# Minibinder design against a 4Fe-4S ferredoxin-type domain-containing protein

The target was a 4Fe-4S ferredoxin-type domain-containing protein from an Anaerolineae bacterium.

Target sequence: MAKRRGLVVNLERCTGCFACEVACKQEHNLPEGEKWIHVETLGPYEVNGELAMDFVPLATDKCDFCKSRVAAGREPFCVETCPTQALALHDEEQILCLLRTGPRIQICKMGD

Starting binder sequence: NERLRKLERRRFLRNLEAMIDFIERLLEDKDIDEINVNVIIEMAEANLKYFGDVSDEDIEKVRKVRDQKKSVRETLKELLKILEELLERYANQ

All structures and binding effects described here were predicted by computation, not measured in a laboratory.

## Round 1: Ile35Lys and Asp53Gly

Ile35Lys with Asp53Gly gave a better predicted binder and became the parent sequence. On the binder's second helix, Ile35 had rested against target Phe77. Lysine kept that contact and added a salt bridge to target Glu27, despite lying near the positive Arg69. Loop position 53 had no steady target contact before or after. The salt bridge was a plausible source of the gain, but neither change was tested alone.

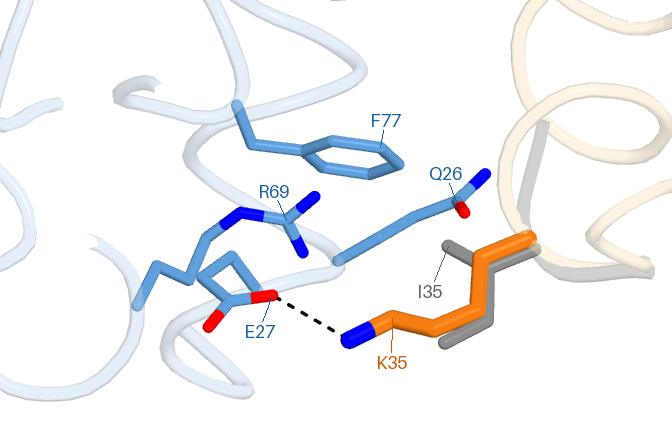
Ile35Lys beside target Gln26, Glu27, Arg69 and Phe77, with the old side chain gray, the new one orange and target residues blue. Throughout, dashed lines are the polar contacts of just the one model drawn; some don't hold up in repeat predictions, and the text doesn't count them.

## Round 2: Lys6Tyr and Leu7Glu

With Lys6Tyr and Leu7Glu, the design was a poorer predicted binder than the parent sequence. Leu7, on the first helix, had covered the target strand residues Leu51, Ala52 and Met53, whereas glutamate reached only Met53. A charged group probably suited this nonpolar patch badly. Position 6 stayed clear of the target, and binder Arg10 and Arg14 lost hydrogen bonds to its backbone.

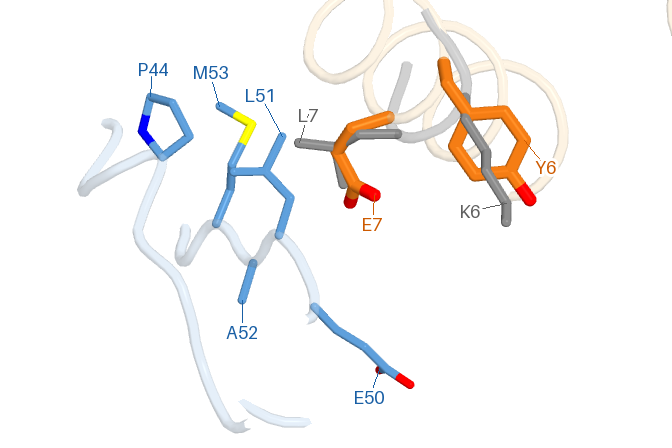
Leu7Glu and Lys6Tyr, with target Leu51, Ala52 and Met53.

## Round 3: Leu4Met and Lys35Glu

Leu4Met and Lys35Glu made a comparable predicted binder, so the parent sequence stayed. Leu4 had only grazed target Leu51, while methionine lay against both it and Pro44. Glu35 kept the contact with target Phe77 and formed salt bridges to Arg69 and Arg74, but now faced the like charge of Glu27. This mixed patch appeared to offer either charge both attraction and repulsion.

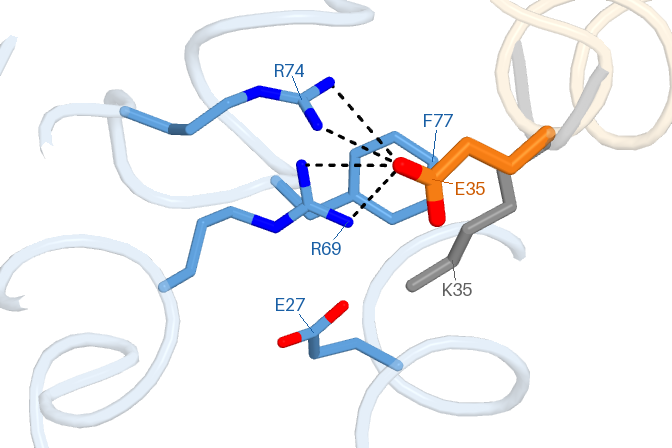
Lys35Glu among target Glu27, Arg69, Arg74 and Phe77.

## Round 4: Arg25Lys and Lys35Tyr

Combining Arg25Lys and Lys35Tyr produced a poorer predicted binder. Arg25 had hydrogen-bonded to the backbone of target Pro83 and leaned on Gln85; the shorter lysine merely brushed Gln85. Tyr35 still met target Phe77 but could not form the salt bridge to Glu27. Either lost polar contact could have contributed.

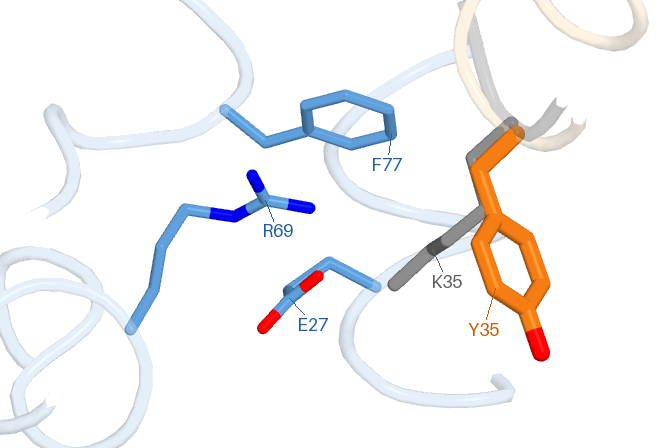
Lys35Tyr near target Glu27, Arg69 and Phe77.

## Round 5: Leu7Phe and Arg11Phe

The Leu7Phe and Arg11Phe variant was a much poorer predicted binder. Phe7 touched the same target strand residues as leucine. Phe11 retained arginine's contact with target Phe55 but could not hydrogen-bond to the backbone of Thr15 and Gly16. Binder Arg10, Arg14 and Ala18 also lost contacts, suggesting that the bulky rings disturbed how the first helix sat.

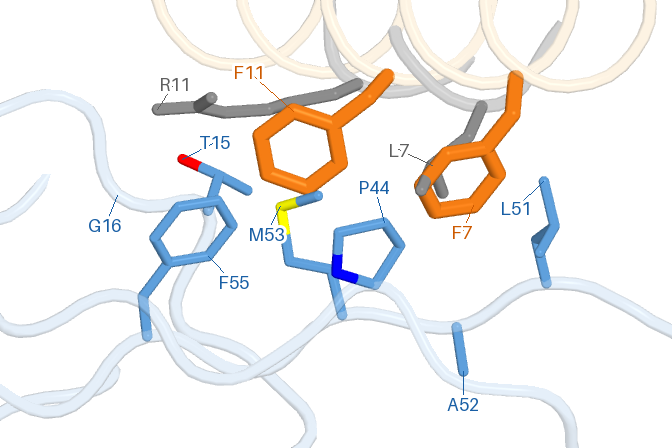
Leu7Phe and Arg11Phe, with target Thr15, Gly16, Leu51, Ala52, Met53 and Phe55.

## Round 6: Asn1Ser and Val39Ile

A much poorer predicted binder came from Asn1Ser and Val39Ile. Neither residue at the binder's N-terminus engaged the target. Ile39, on the second helix, touched target Val22, Ala23, Phe77 and Thr81 just as valine had. The contacts did not explain the drop, though the site may have been too tight for an extra carbon.

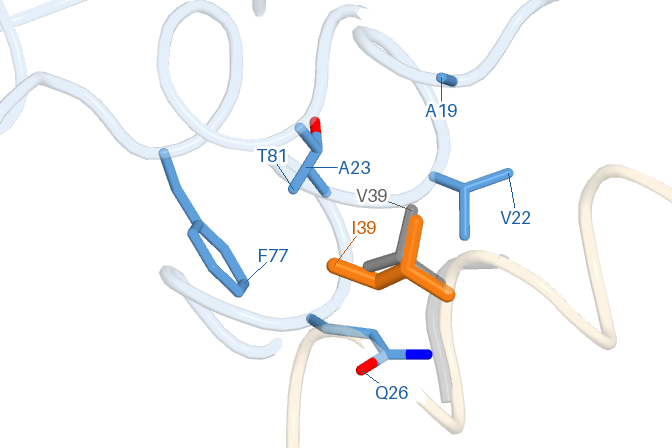
Val39Ile against target Val22, Ala23, Phe77 and Thr81.

## Round 7: Arg3His and Lys35Glu

Arg3His together with Lys35Glu yielded a much poorer predicted binder. Arg3 had formed a salt bridge with target Glu46, hydrogen-bonded to the Gly49 backbone and lain against Leu51. The shorter, mostly neutral histidine held none of these. The binder shifted on the target, and Glu35 paired with target Arg100 instead. Since Glu35 had been tolerated in round 3, losing Arg3 was the likelier cause.

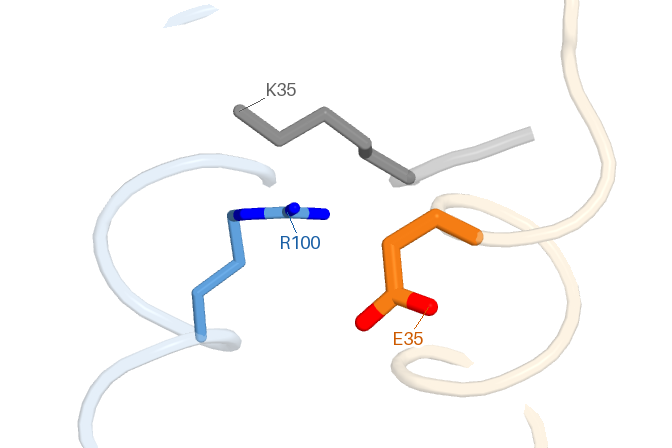
Lys35Glu near target Arg100, with the old binder laid onto the new pose.

## Round 8: Arg14Asp and Asn47Ile

Arg14Asp and Asn47Ile left the design a poorer predicted binder. Arg14 had hydrogen-bonded to the backbone of target Glu12 and rested on Thr15, which aspartate scarcely reached. Ile47 stayed against target Cys17 but lacked the amide that had bonded to its backbone. Both changes removed hydrogen-bond donors from this target loop, and their effects could not be separated.

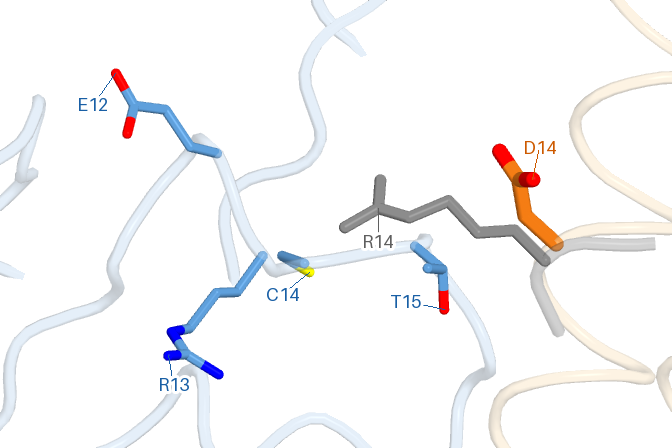
Arg14Asp beside target Glu12, Arg13, Cys14 and Thr15.

## Round 9: Lys35His and Met43Trp

The design carrying Lys35His and Met43Trp was a poorer predicted binder. His35 kept target Phe77 but lost the salt bridge to Glu27. Met43 had fitted against target Cys17, Ala19 and Pro83. Tryptophan gave up Pro83 and added a hydrogen bond to the Cys17 backbone, while binder Asn47 stopped packing against Cys17. The large ring may have crowded its neighbor.

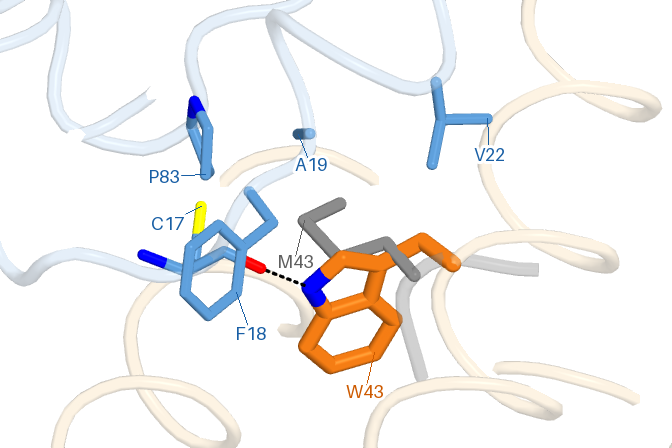
Met43Trp with target Cys17, Phe18, Ala19 and Pro83.

## Round 10: Ala18Ile and Val37Lys

Ala18Ile and Val37Lys made a better predicted binder, which was adopted as the parent sequence. Ala18, on the first helix, had touched only target Pro83; isoleucine reached Thr15 as well, plausibly filling space between those loops. Position 37 had no steady target contact in either form. Binder Leu4, Arg11 and Asn15 gained contacts while Arg10, Arg14 and Phe22 lost some, so the benefit could not be assigned to Ile18 alone.

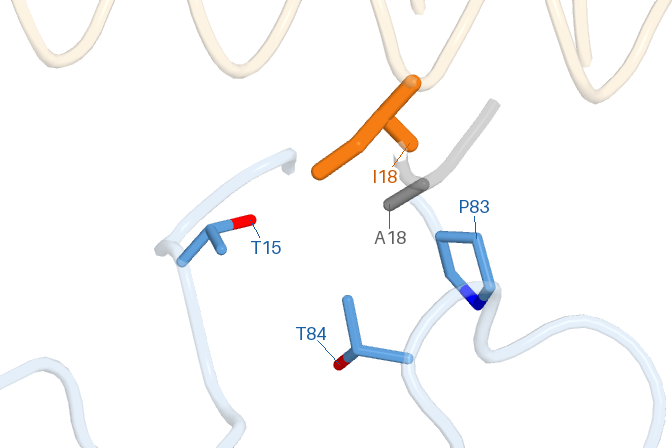
Ala18Ile near target Thr15, Pro83 and Thr84.

## Round 11: Arg11Leu and Ile18Tyr

With Arg11Leu and Ile18Tyr, the design became a much poorer predicted binder. Leu11 kept target Phe55 but lost arginine's backbone hydrogen bonds to Thr15 and Gly16. Tyr18 still touched target Thr15 but traded Pro83 for Thr84, perhaps because its ring was too large to sit where isoleucine had. Either change could have been responsible.

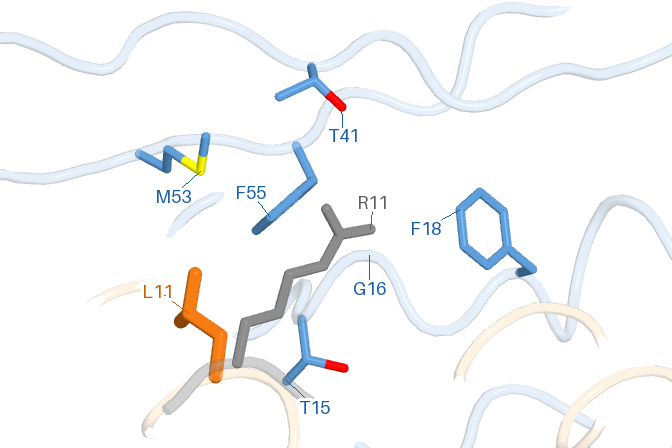
Arg11Leu with target Thr15, Gly16, Met53 and Phe55.

## Round 12: Arg11Val and Asn38Tyr

Arg11Val plus Asn38Tyr was neither a better nor a poorer predicted binder, and was not kept. Valine also lacked arginine's hydrogen bonds, but it lay against target Met53 as well as Phe55. Tyr38 stayed on target Gln26 without asparagine's hydrogen bond to it. Arg11 was therefore replaceable in this pairing, possibly because a compact side chain could nestle against the nonpolar strand.

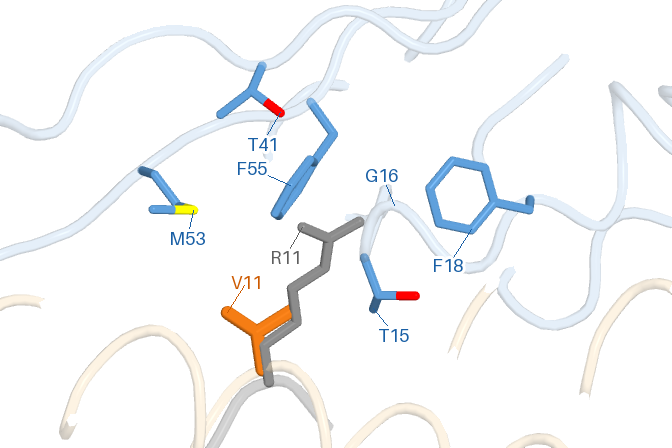
Arg11Val with target Thr15, Gly16, Met53 and Phe55.

## Round 13: Leu7Ser and Arg11Lys

Leu7Ser and Arg11Lys resulted in a much poorer predicted binder. The variant could not be placed reliably on the target, so its contacts were unknown. Serine probably offered too little nonpolar surface for target Leu51, Ala52 and Met53. Lysine preserved the charge at position 11 but lacked the guanidinium group that had bonded to the target backbone.

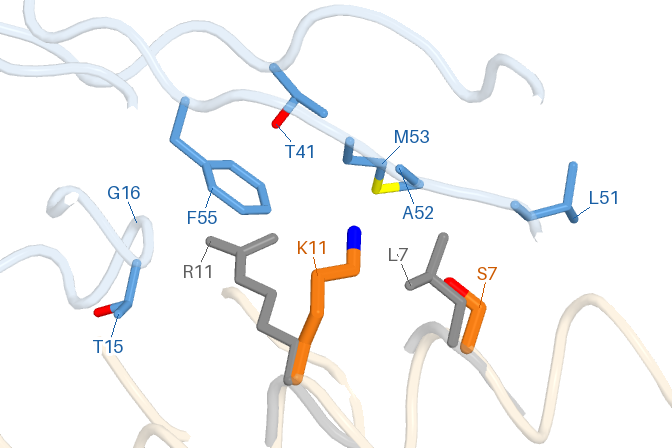
Arg11Lys and Leu7Ser laid onto the earlier design's pose, near target Thr15, Gly16, Leu51, Met53 and Phe55.

## Round 14: Asn15Phe and Val39Asn

Changing both Asn15Phe and Val39Asn gave a much poorer predicted binder, with no dependable model of the complex. Asn15 had hydrogen-bonded to the side chain and backbone of target Thr15, which a phenyl ring cannot do. Val39 had sat among target Val22, Ala23, Gln26 and Phe77, a largely nonpolar site likely to disfavor an amide.

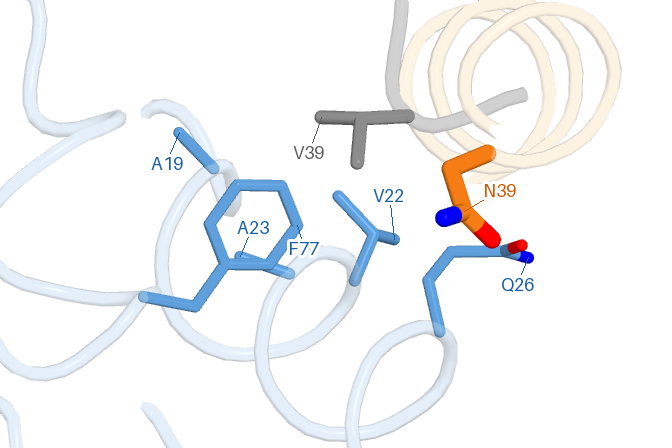
Val39Asn laid onto the earlier design's pose, among target Val22, Ala23, Gln26 and Phe77.

## Round 15: Lys35Pro and Tyr50Gln

Lys35Pro and Tyr50Gln produced about as good a predicted binder as the parent sequence, which was retained. Proline kept target Phe77 but lost the Glu27 salt bridge, along with the repulsion from Arg69. Gln50 stayed on target Phe18 without tyrosine's hydrogen bond to Thr41. Binder Ile18, Phe22 and Arg25 gained contacts around target Pro83 and Thr84, perhaps offsetting these and other losses.

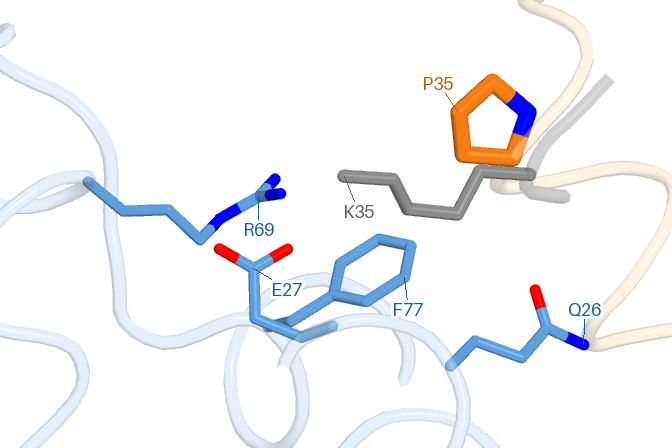
Lys35Pro beside target Gln26, Glu27, Arg69 and Phe77.

## Round 16: Leu4Ile and Met43Leu

The pair Leu4Ile and Met43Leu made a much poorer predicted binder. Ile4 lost leucine's contact with target Pro44 and only skimmed Leu51. Leu43 kept target Ala19 but moved from Cys17 to Phe18, and binder Asn38 and Val39 lost some packing. Branched leucine may have fitted less well than flexible methionine, although the changes were not tested separately.

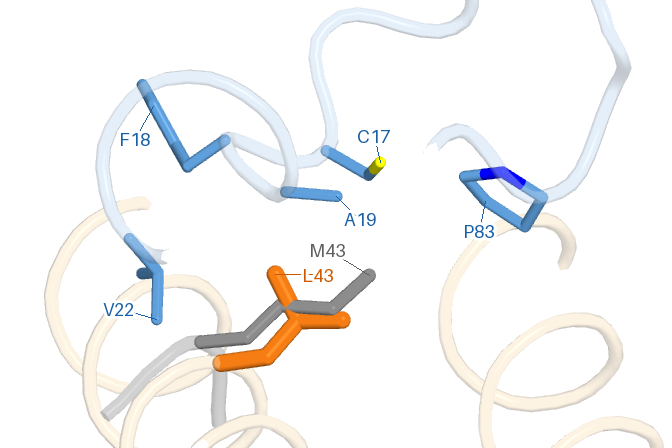
Met43Leu with target Cys17, Phe18 and Ala19.

## Round 17: Ile18Leu and Tyr50Asp

Ile18Leu with Tyr50Asp was a better predicted binder and took over as the parent sequence. Leucine kept target Thr15 and Pro83 and extended to Thr84, suggesting a fuller fit between the loops. Asp50 remained against target Phe18 without the hydrogen bond to Thr41, so its contacts showed no obvious advantage. The individual contributions remained unknown.

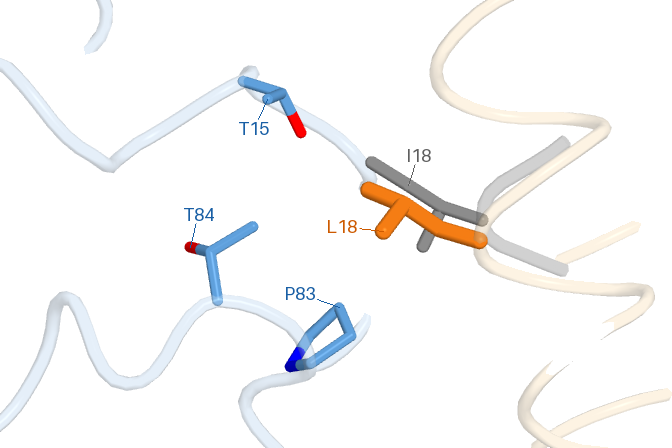
Ile18Leu against target Thr15, Pro83 and Thr84.

## Round 18: Arg14Asn and Glu42Asp

Arg14Asn and Glu42Asp gave an essentially equivalent predicted binder and were not carried forward. Asn14 hardly reached target Thr15, where arginine had rested. Asp42 kept target Val22 but, being shorter than glutamate, lost the salt bridge to Lys25. Neither lost contact appeared essential.

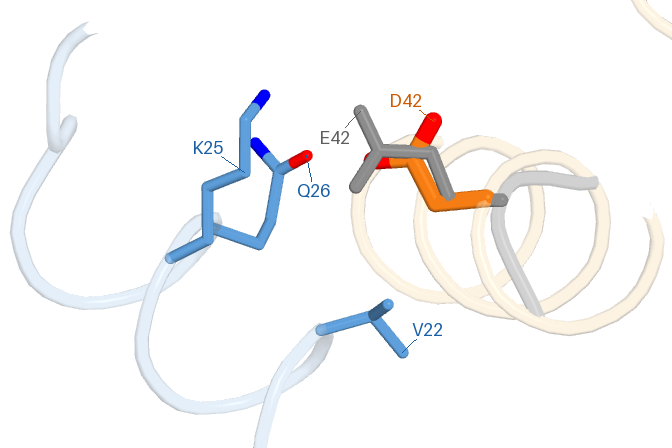
Glu42Asp near target Val22, Lys25 and Gln26.

## Final design

The best design came from round 17 and differed from the start by Ala18Leu, Ile35Lys, Val37Lys, Tyr50Asp and Asp53Gly. It was a much better predicted binder than the starting sequence, with a confidently modelled interface.

Final binder sequence: NERLRKLERRRFLRNLELMIDFIERLLEDKDIDEKNKNVIIEMAEANLKDFGGVSDEDIEKVRKVRDQKKSVRETLKELLKILEELLERYANQ

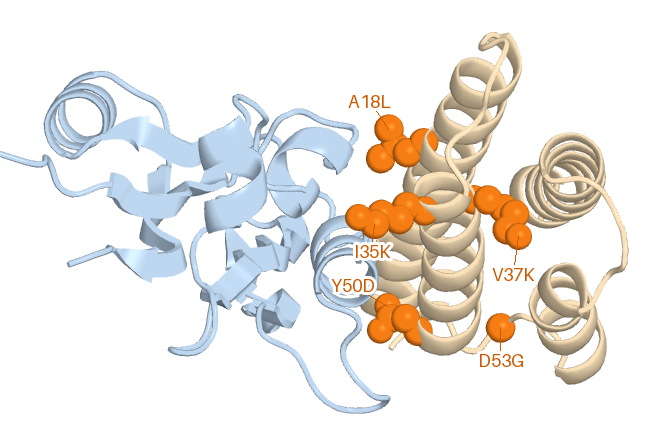
The final complex, with the target pale blue, the binder pale orange and side chains that differ from the start as orange spheres.

## What the target wants from a binder

Because changes came in pairs, these preferences were inferences. On the binder's first helix, the predictions favored Arg3 to pair with target Glu46, Leu7 to cover the Leu51 to Met53 strand, and a medium aliphatic residue such as Leu18 between target Thr15 and Pro83. Arg11 and Asn15 supplied hydrogen bonds to the target's Thr15 loop, although a variant with Val11 held level.

On the second helix, they favored compact, nonpolar Val39 against target Val22 and Phe77, flexible Met43 against Cys17 and Ala19, and the amide of Asn47 at the Cys17 backbone. Lys35 suited target Phe77 and Glu27, but glutamate and proline could each be tolerated there. Binder positions 14, 38, 42 and 50 also allowed some variation.

The predictions disfavored variants with histidine at binder position 3, polar residues at 7 or 39, or aromatic rings at 7, 11, 15, 18, 35 or 43. Even the conservative changes Arg11Lys, Val39Ile and Met43Leu appeared in much poorer predicted binders, suggesting that shape mattered as much as chemical class.